# A minibinder for a response regulator receiver domain

The target is a response regulator receiver domain-containing protein from Hyphomicrobiales.

Target sequence: MVGGARGCKVLVVDDESLVVMLIEDMLGELGHEMTASAAHLDRALELARNHEFDLAILEINLAGKSIHPVARALKDRNIAFVFASGYDSSDILSEFEDTPIVGKPFEIERLAEAISRALSMNGRAI

Starting binder sequence: MSPRERLEARLRQFEWLLAQAARRAGGRLSPEEVADRLERELRARLPQYGDDIDAFMRRVRAQ

Predicted structure:
């Protein structure tokens, strides 16, 4: 079972370690906990398929590779996620057109809004 | 993405991270520590742009 609306266990996927640290700090301020992170597609896929968490934050362009296989794996498991969009935006497949996106640079309020929206779409109240 | 475009994208992201470090005073790393880590990463990944990195670091450290 997924945890409640507050106190989510979060996977963060981004190839820039300082971005991961910033997001971790923001998540803590929102009452969530980053419990896993990945900088490479292979590790992100393994986590998306096999590990327990409530929410994921996914960089769309992970070191030049598409995040869509990870997003698809999470969708198949009914795990909520948001995309983080960098300065070199890539097109989002139509399959994910309703997925919340937080655009870099972002503040904590924008992250909180995107998380709330993603959890709502998965039938969870915040 | 070309190597020049890759440099420019990384510099814009670094500016964001530096700004966040400065604004979030209680963060785990000071702005100086963030700048030092970002400089090391830039030089390791894009060594051919040493002059551009030098100019960028002079600008951000002159603040």
């Amino acid at each position: 079972m997924v945890g409640g609306a507050r106190g989510c266990k979060v996977l963060v996927v981004d190839d820039e370690s300082l971005v991961v640290m910033l997001i971790e700090d923001m998540l803590g301020e929102l009452g969530h906990e980053m419990t896993a992170s990945a900088a490479h597609l292979d590790r992100a896929l393994e986590l998306a398929r096999n590990h327990e968490f409530d929410l994921a934050i996914l960089e769309i362009n992970l070191a030049g590779k598409s995040i869509h296989p990870v997003a698809r794996a999470l969708k198949d498991r009914n795990i909520a996620f948001v995309f983080a969009s960098g300065y070199d935006s890539s097109d989002i497949l139509s399959e994910f057109e309703d997925t919340p996106i937080v655009g870099k640079p972002f503040e904590i309020e924008r992250l909180a809004e995107a998380i709330s929206r993603a959890l709502s779409m998965n039938g969870r109240a915040i | 993405m070309s190597p020049r475009e890759r440099l420019e994208a990384r510099l814009r992201q670094f500016e964001w991270l530096l700004a966040q470090a400065a604004r979030r005073a209680g963060g785990r790393l000071s702005p100086e520590e963030v700048a030092d880590r970002l400089e090391r990463e830039l030089r390791a990944r894009l060594p051919q742009y040493g002059d551009d990195i030098d100019a960028f670091m002079r600008r951000v450290r002159a603040q």

All structures and binding outcomes here are computed predictions, untested by experiment.

## The first helix and its neighbors

Trial 1 changes binder Gln13 to Ala, and the mutation is computed to be highly unfavorable. Gln13, in the binder's first helix, rests against target Val19 and Tyr87. With alanine, no reliable bound arrangement emerges. A methyl group is probably too short to reach across this part of the interface. The starting design remains the parent sequence, on which new mutations are made.

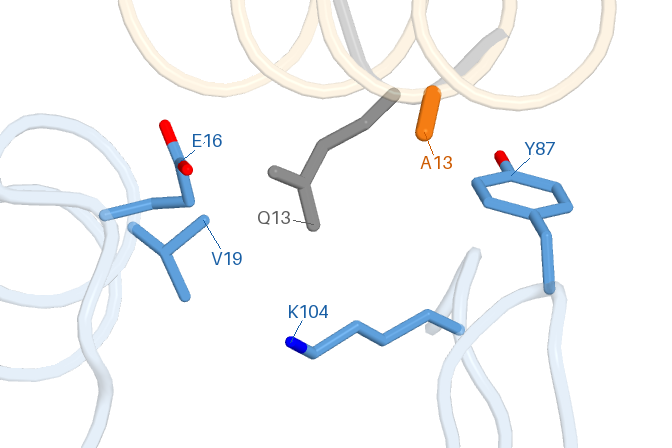
Gln13 to Ala is overlaid on the parent pose near target Glu16, Val19, Tyr87 and Lys104, with the old side chain gray, the new one orange and target residues blue. Dashes in these pictures mark polar contacts in a single prediction; only those that persist from model to model count as bonds in the text.

Trial 2 combines Leu17 to Gln, Gln20 to Arg and Arg28 to His, and a much weaker binder is expected. In the parent sequence, Leu17 meets target Leu18, Val19 and Leu22, Gln20 hydrogen-bonds to target Glu107, and Arg28 forms salt bridges with target Glu24 and Asp25. The variant's placement is uncertain. Putting a polar amide on a hydrophobic patch may be costly, but any of the mutations could be responsible.

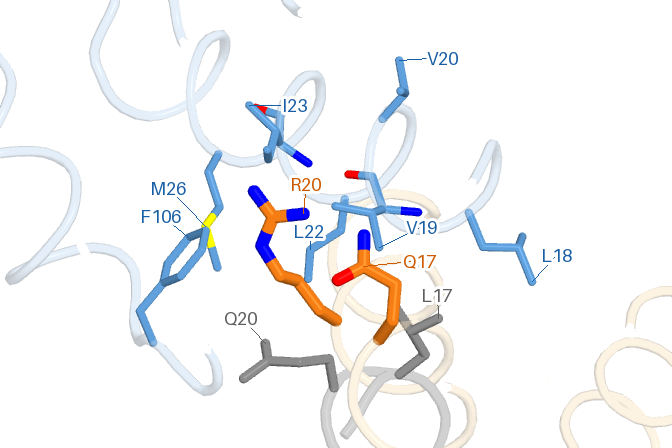
Leu17 to Gln and Gln20 to Arg are overlaid on the parent pose near target Leu18, Val19, Leu22 and Phe106.

In trial 3, Arg12 to Met, Arg28 to Trp and Leu38 to Tyr are together computed to be highly favorable. Met12 keeps the arginine's contact with target Tyr87. Trp28, in the loop, gives up the salt bridges and a backbone hydrogen bond to lie across target Met21, Leu22 and Asp25. Tyr38, in the second helix, retains target Leu18 and also reaches Glu16. Elsewhere, binder Ala9 gains contact with target Asp88, and binder Arg24 pairs with target Asp25. The aromatic rings plausibly bury more surface, though this trial cannot apportion credit. All three mutations enter the parent sequence.

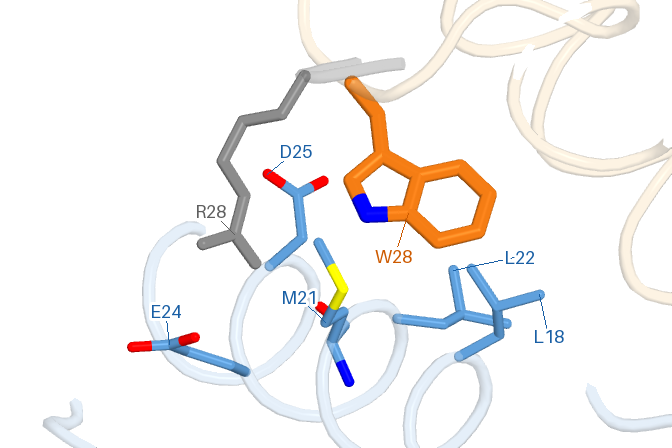
Arg28 to Trp is shown with target Met21, Leu22, Glu24 and Asp25.

Trial 4 makes Leu17 to Ile, Arg24 to Gln and Leu29 to Thr, giving what is expected to be a far weaker binder. No dependable complex is modelled. Glutamine lacks the charge that pairs Arg24 with target Asp25 and Glu29, threonine offers target Met21 less hydrophobic surface, and isoleucine changes the shape facing target Leu18, Val19 and Leu22. Any of these could matter, and none is kept.

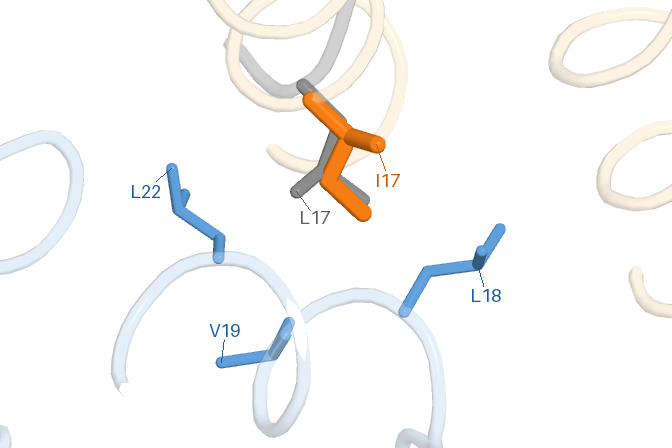
Leu17 to Ile appears beside target Leu18, Val19 and Leu22.

Trial 5 returns Tyr38 to Leu, which is computed to be unfavorable. Leucine still meets target Leu18 but loses Glu16, and a new backbone hydrogen bond from binder Met12 to target Tyr87 does not make up the difference. This reversal isolates one part of trial 3 and indicates that the tyrosine contributes in its own right, perhaps through its longer reach. Tyr38 stays.

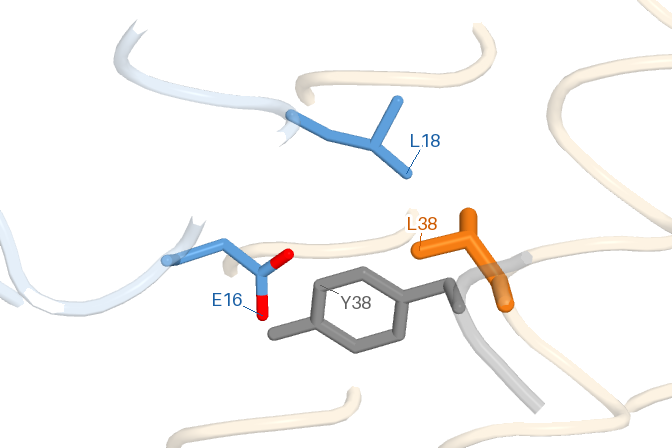
Tyr38 to Leu is shown with target Glu16 and Leu18.

Trial 6 pairs Met1 to Trp with Arg23 to Lys, and predicted binding is essentially unchanged. The binder's first residue trades target Asp88 for Tyr87, while Lys23 preserves the salt bridge to target Glu107. Either positive side chain seems able to serve there. The parent sequence is retained.

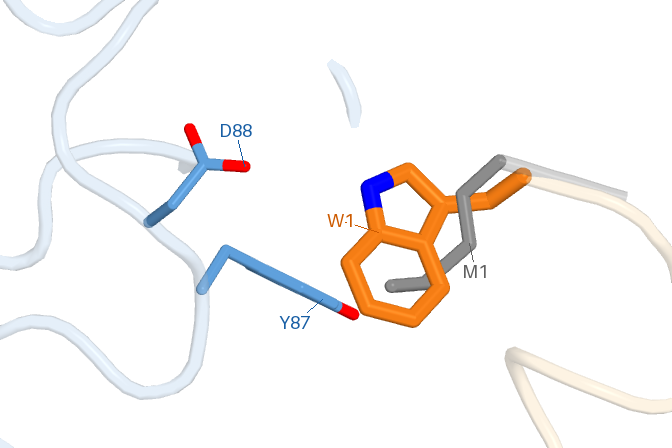
Met1 to Trp appears near target Tyr87 and Asp88.

## The hydrophobic patch and its acidic rim

Trial 7 changes Trp16 to Phe, and the variant is expected to be a much weaker binder. From the first helix, Trp16 nestles among target Val19, Leu22, Lys104, Pro105 and Phe106, and hydrogen-bonds to the backbone of that phenylalanine. The variant has no well-defined position on the target. A phenyl ring is smaller than an indole and lacks its NH donor, so lost bulk, lost hydrogen bonding or both may explain the result. Trp16 stays.

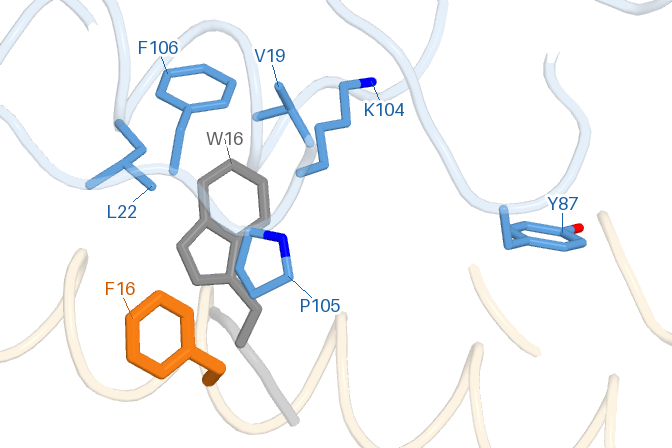
Trp16 to Phe is shown among target Val19, Leu22, Lys104, Pro105 and Phe106.

Phe14 to Met and Trp28 to Glu, in trial 8, are computed to be strongly unfavorable. Binder Phe14 has no consistent target contact, whereas Trp28 covers target Met21, Leu22 and Asp25. The variant cannot be placed reliably. Glutamate may uncover the hydrophobic residues and repel the aspartate, though replacing Phe14 could also disturb the binder's own fold. Both mutations are dropped.

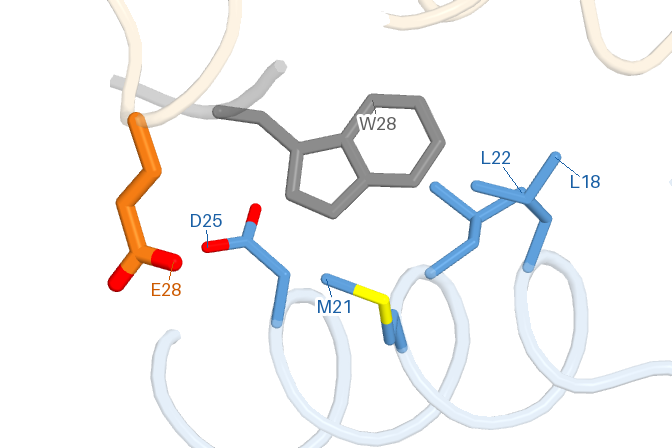
Trp28 to Glu is overlaid on the parent pose near target Met21, Leu22 and Asp25.

Trial 9 shortens Arg24 to Ala, and a weaker binder is expected. The salt bridges to target Asp25 and Glu29 disappear. Farther along the first helix, binder Ala9 loses target Asp88 and binder Gln13 loses target Tyr87, suggesting that the charge pairs help seat the whole helix. The parent sequence keeps its arginine.

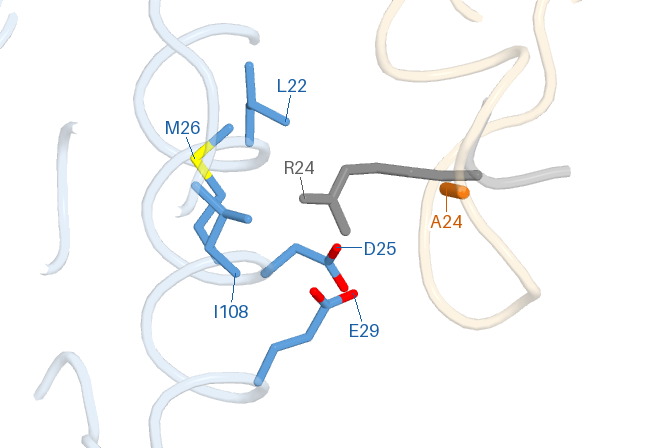
Arg24 to Ala appears with target Leu22, Asp25 and Glu29.

In trial 10, Val34 to Leu is computed to be very unfavorable. Val34, in the second helix, only grazes target Leu18, and leucine makes fuller contact with it. The contacts therefore do not explain the outcome, although crowding within the binder is one possibility. Valine is retained.

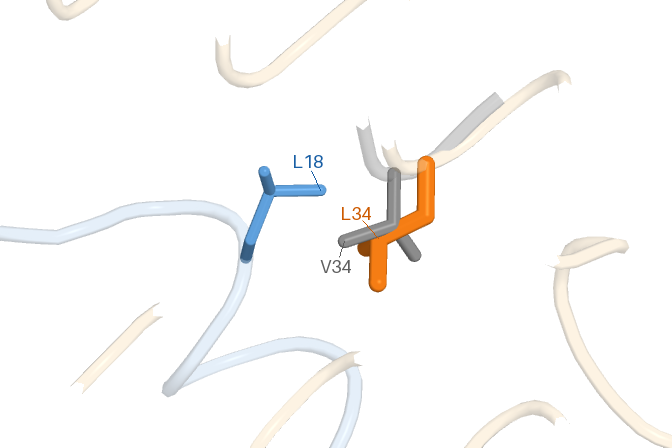
Val34 to Leu is shown beside target Leu18.

Trial 11 brings together Arg10 to Lys, Trp16 to Leu and Gly27 to Tyr, and the result is expected to be a far weaker binder. In the parent sequence, Arg10 forms salt bridges with target Asp15 and Glu16, and Gly27 lies just within reach of target Asp25. The variant's contacts cannot be read with confidence. Losing the indole beside target Phe106 is a likely cause given trial 7, but it is not isolated here. The set is discarded.

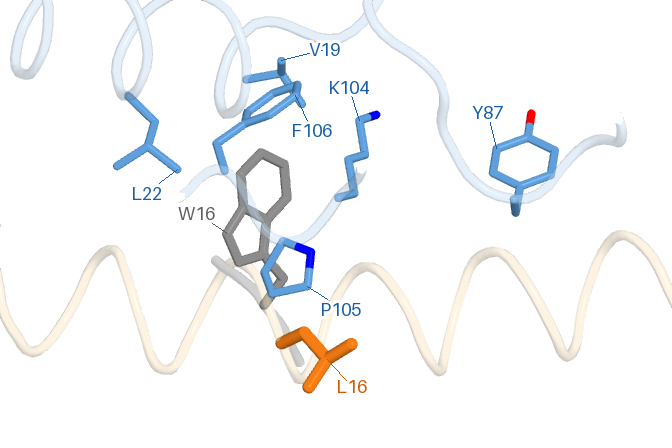
Trp16 to Leu appears among target Val19, Leu22, Pro105 and Phe106.

Trial 12 tests Ala9 to Leu with Trp16 to Val, a pair computed to be highly unfavorable. Binder Ala9 sits against target Tyr87 and Asp88, where leucine might be too bulky. Valine, meanwhile, can supply neither the breadth nor the side-chain hydrogen bond of Trp16. No convincing binding mode is found, and the parent sequence stands.

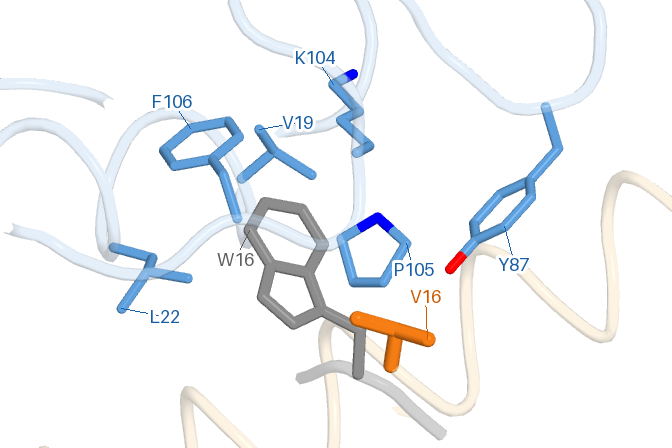
Trp16 to Val is overlaid on the parent pose near target Val19, Leu22, Pro105 and Phe106.

## Charged and polar contacts on both helices

With Ala9 to Val and Arg24 to Glu, trial 13 is expected to yield a much weaker binder. The complex is too uncertain to inspect, but reversing the charge would plausibly turn attraction to target Asp25 and Glu29 into repulsion. That fits a larger penalty than alanine incurs in trial 9, although valine, a poorer helix former than alanine, may add to it. Neither mutation is kept.

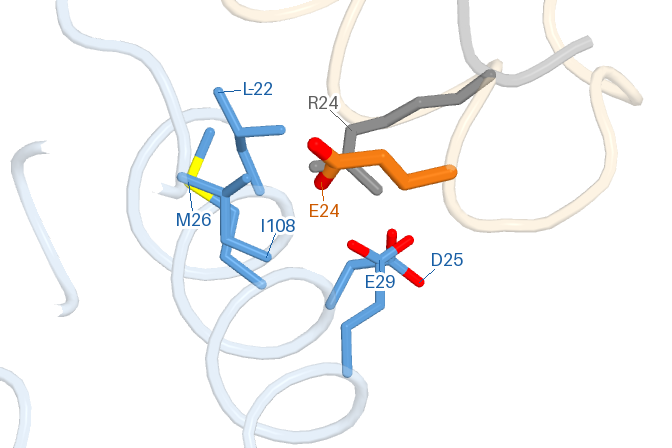
Arg24 to Glu is overlaid on the parent pose near target Asp25 and Glu29.

Trial 14 alters the second helix with Tyr38 to Leu, Glu41 to Tyr and Arg45 to His, and is computed to be strongly unfavorable. Binder Arg45 forms salt bridges with target Asp15 and Glu16, which a mostly neutral histidine is unlikely to maintain. Removing binder Glu41 might ease repulsion from target Glu16, yet the variant finds no clear seat. The penalty exceeds that of Tyr38 to Leu alone, implicating one or both of the other mutations. The parent sequence is unchanged.

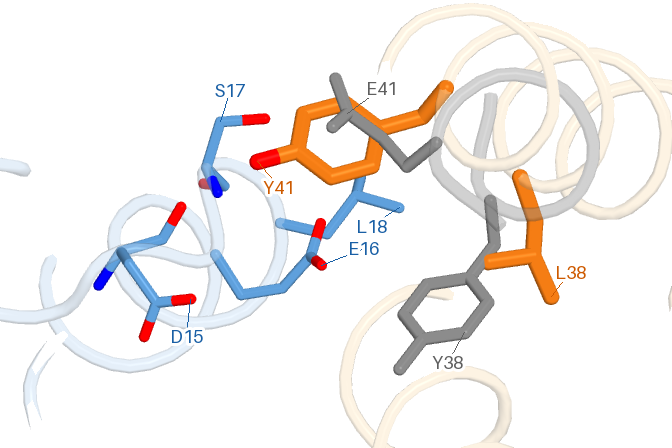
Glu41 to Tyr and Tyr38 to Leu are overlaid on the parent pose near target Asp15, Glu16 and Leu18.

Trial 15 changes Gln20 to Leu, and a far weaker binder is expected. Leucine keeps the contact with target Leu22 but cannot hydrogen-bond to target Glu107, and binder Trp16 loses touch with target Val19. The amide may both satisfy a polar partner and help position the tryptophan one helical turn away. Gln20 stays.

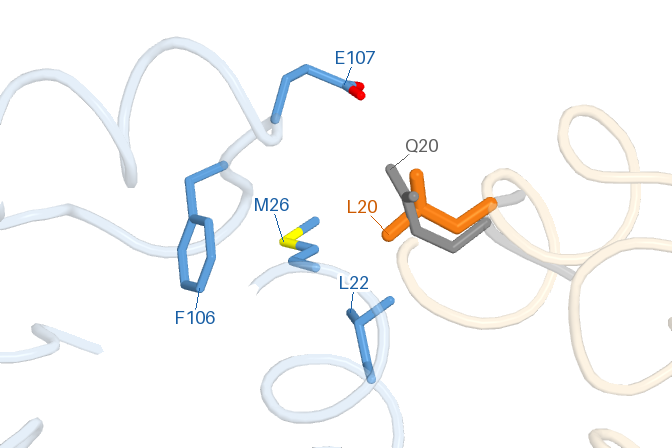
Gln20 to Leu is shown with target Leu22, Phe106 and Glu107.

In trial 16, Gln13 to Glu is computed to be favorable. In the parent sequence, Gln13 touches target Val19 and Tyr87 and hydrogen-bonds to target Lys104. Glutamate keeps the valine contact, loses the tyrosine and forms a salt bridge with the lysine. That pairing apparently outweighs its closeness to target Asp14 and Glu16. Unlike alanine in trial 1, glutamate preserves the side chain's length and polar tip. Glu13 joins the parent sequence.

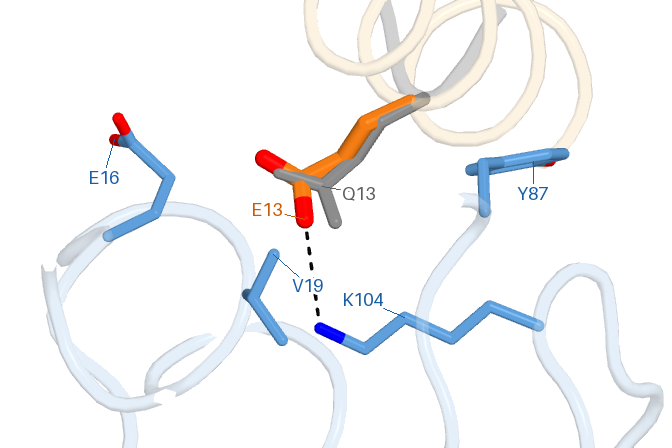
Gln13 to Glu appears with target Glu16, Val19, Tyr87 and Lys104.

Trial 17 combines Gly27 to Lys with Glu41 to Asp, and the variant is expected to be a stronger binder. Lys27, in the loop, has no lasting target partner. Asp41 sits near the like charge of target Glu16, which Glu41 only brushes, and binder Glu13 now approaches target Glu59. These contacts do not account for the gain, and neither mutation can be credited alone. Both are carried forward.

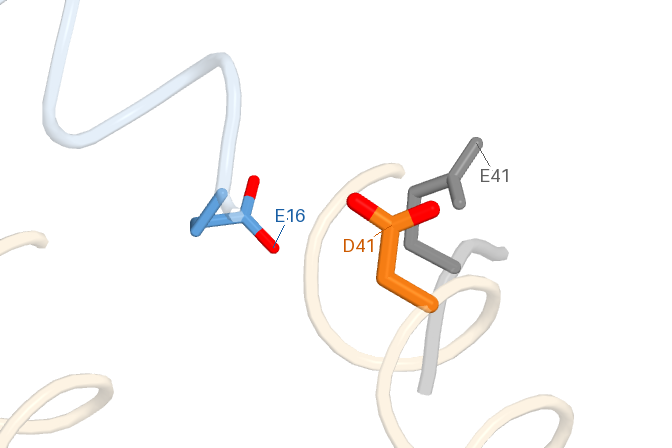
Glu41 to Asp is shown beside target Glu16.

Trial 18 makes Arg23 to Pro and Tyr38 to Ser, which are computed to be highly unfavorable. Proline loses the salt bridge to target Glu107 and may distort the first helix. Serine loses target Glu16 and scarcely reaches Leu18. Binder Arg45 also loses its salt bridge to target Glu16. New contacts, from binder Phe14 to target Glu16 and from binder Trp28 to the backbone of target Met21, evidently do not compensate. Neither mutation is adopted.

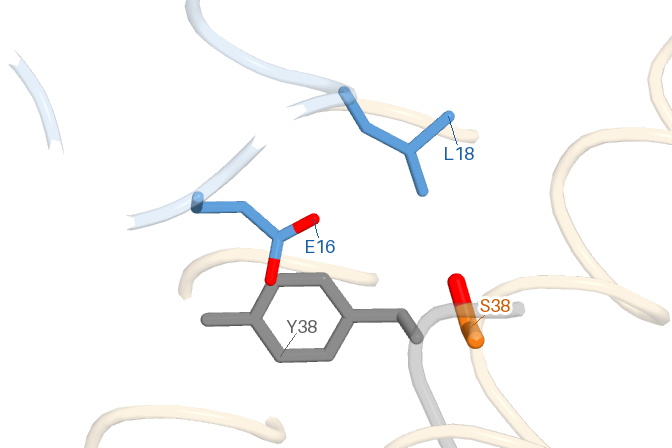
Tyr38 to Ser appears with target Glu16 and Leu18.

## The whole interface

The best design comes from trial 17 and is expected to be a much stronger binder than the start. It carries Arg12 to Met, Gln13 to Glu, Gly27 to Lys, Arg28 to Trp, Leu38 to Tyr and Glu41 to Asp.

Final binder sequence: MSPRERLEARLMEFEWLLAQAARRAGKWLSPEEVADRYERDLRARLPQYGDDIDAFMRRVRAQ

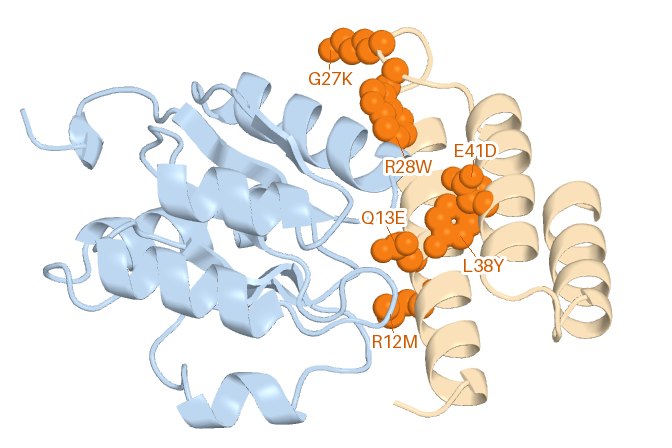
The final complex shows the target in pale blue and the binder in pale orange, with side chains that differ from the start as orange spheres.

The predictions favor a binder that covers target Leu18, Val19, Met21 and Leu22 with large hydrophobic or aromatic side chains. Single mutations support tryptophan at binder position 16, where it also hydrogen-bonds to the target Phe106 backbone, and tyrosine at 38. Binder Leu17, Trp28 and Leu29 complete the cover, though they are tested only in combinations.

Around this patch, the predictions favor matched polar partners: binder Glu13 for target Lys104, binder Gln20 for target Glu107, and binder Arg24 for target Asp25 and Glu29. With less direct support, they also favor positive side chains at binder positions 10 and 45, facing target Asp15 and Glu16, and at 23, facing target Glu107.

The modelled results argue against shrinking binder positions 13, 16 or 38, replacing the amide at 20 with a hydrophobic group, removing or reversing the charge at 24, and enlarging Val34 to leucine, even though that adds contact with the target.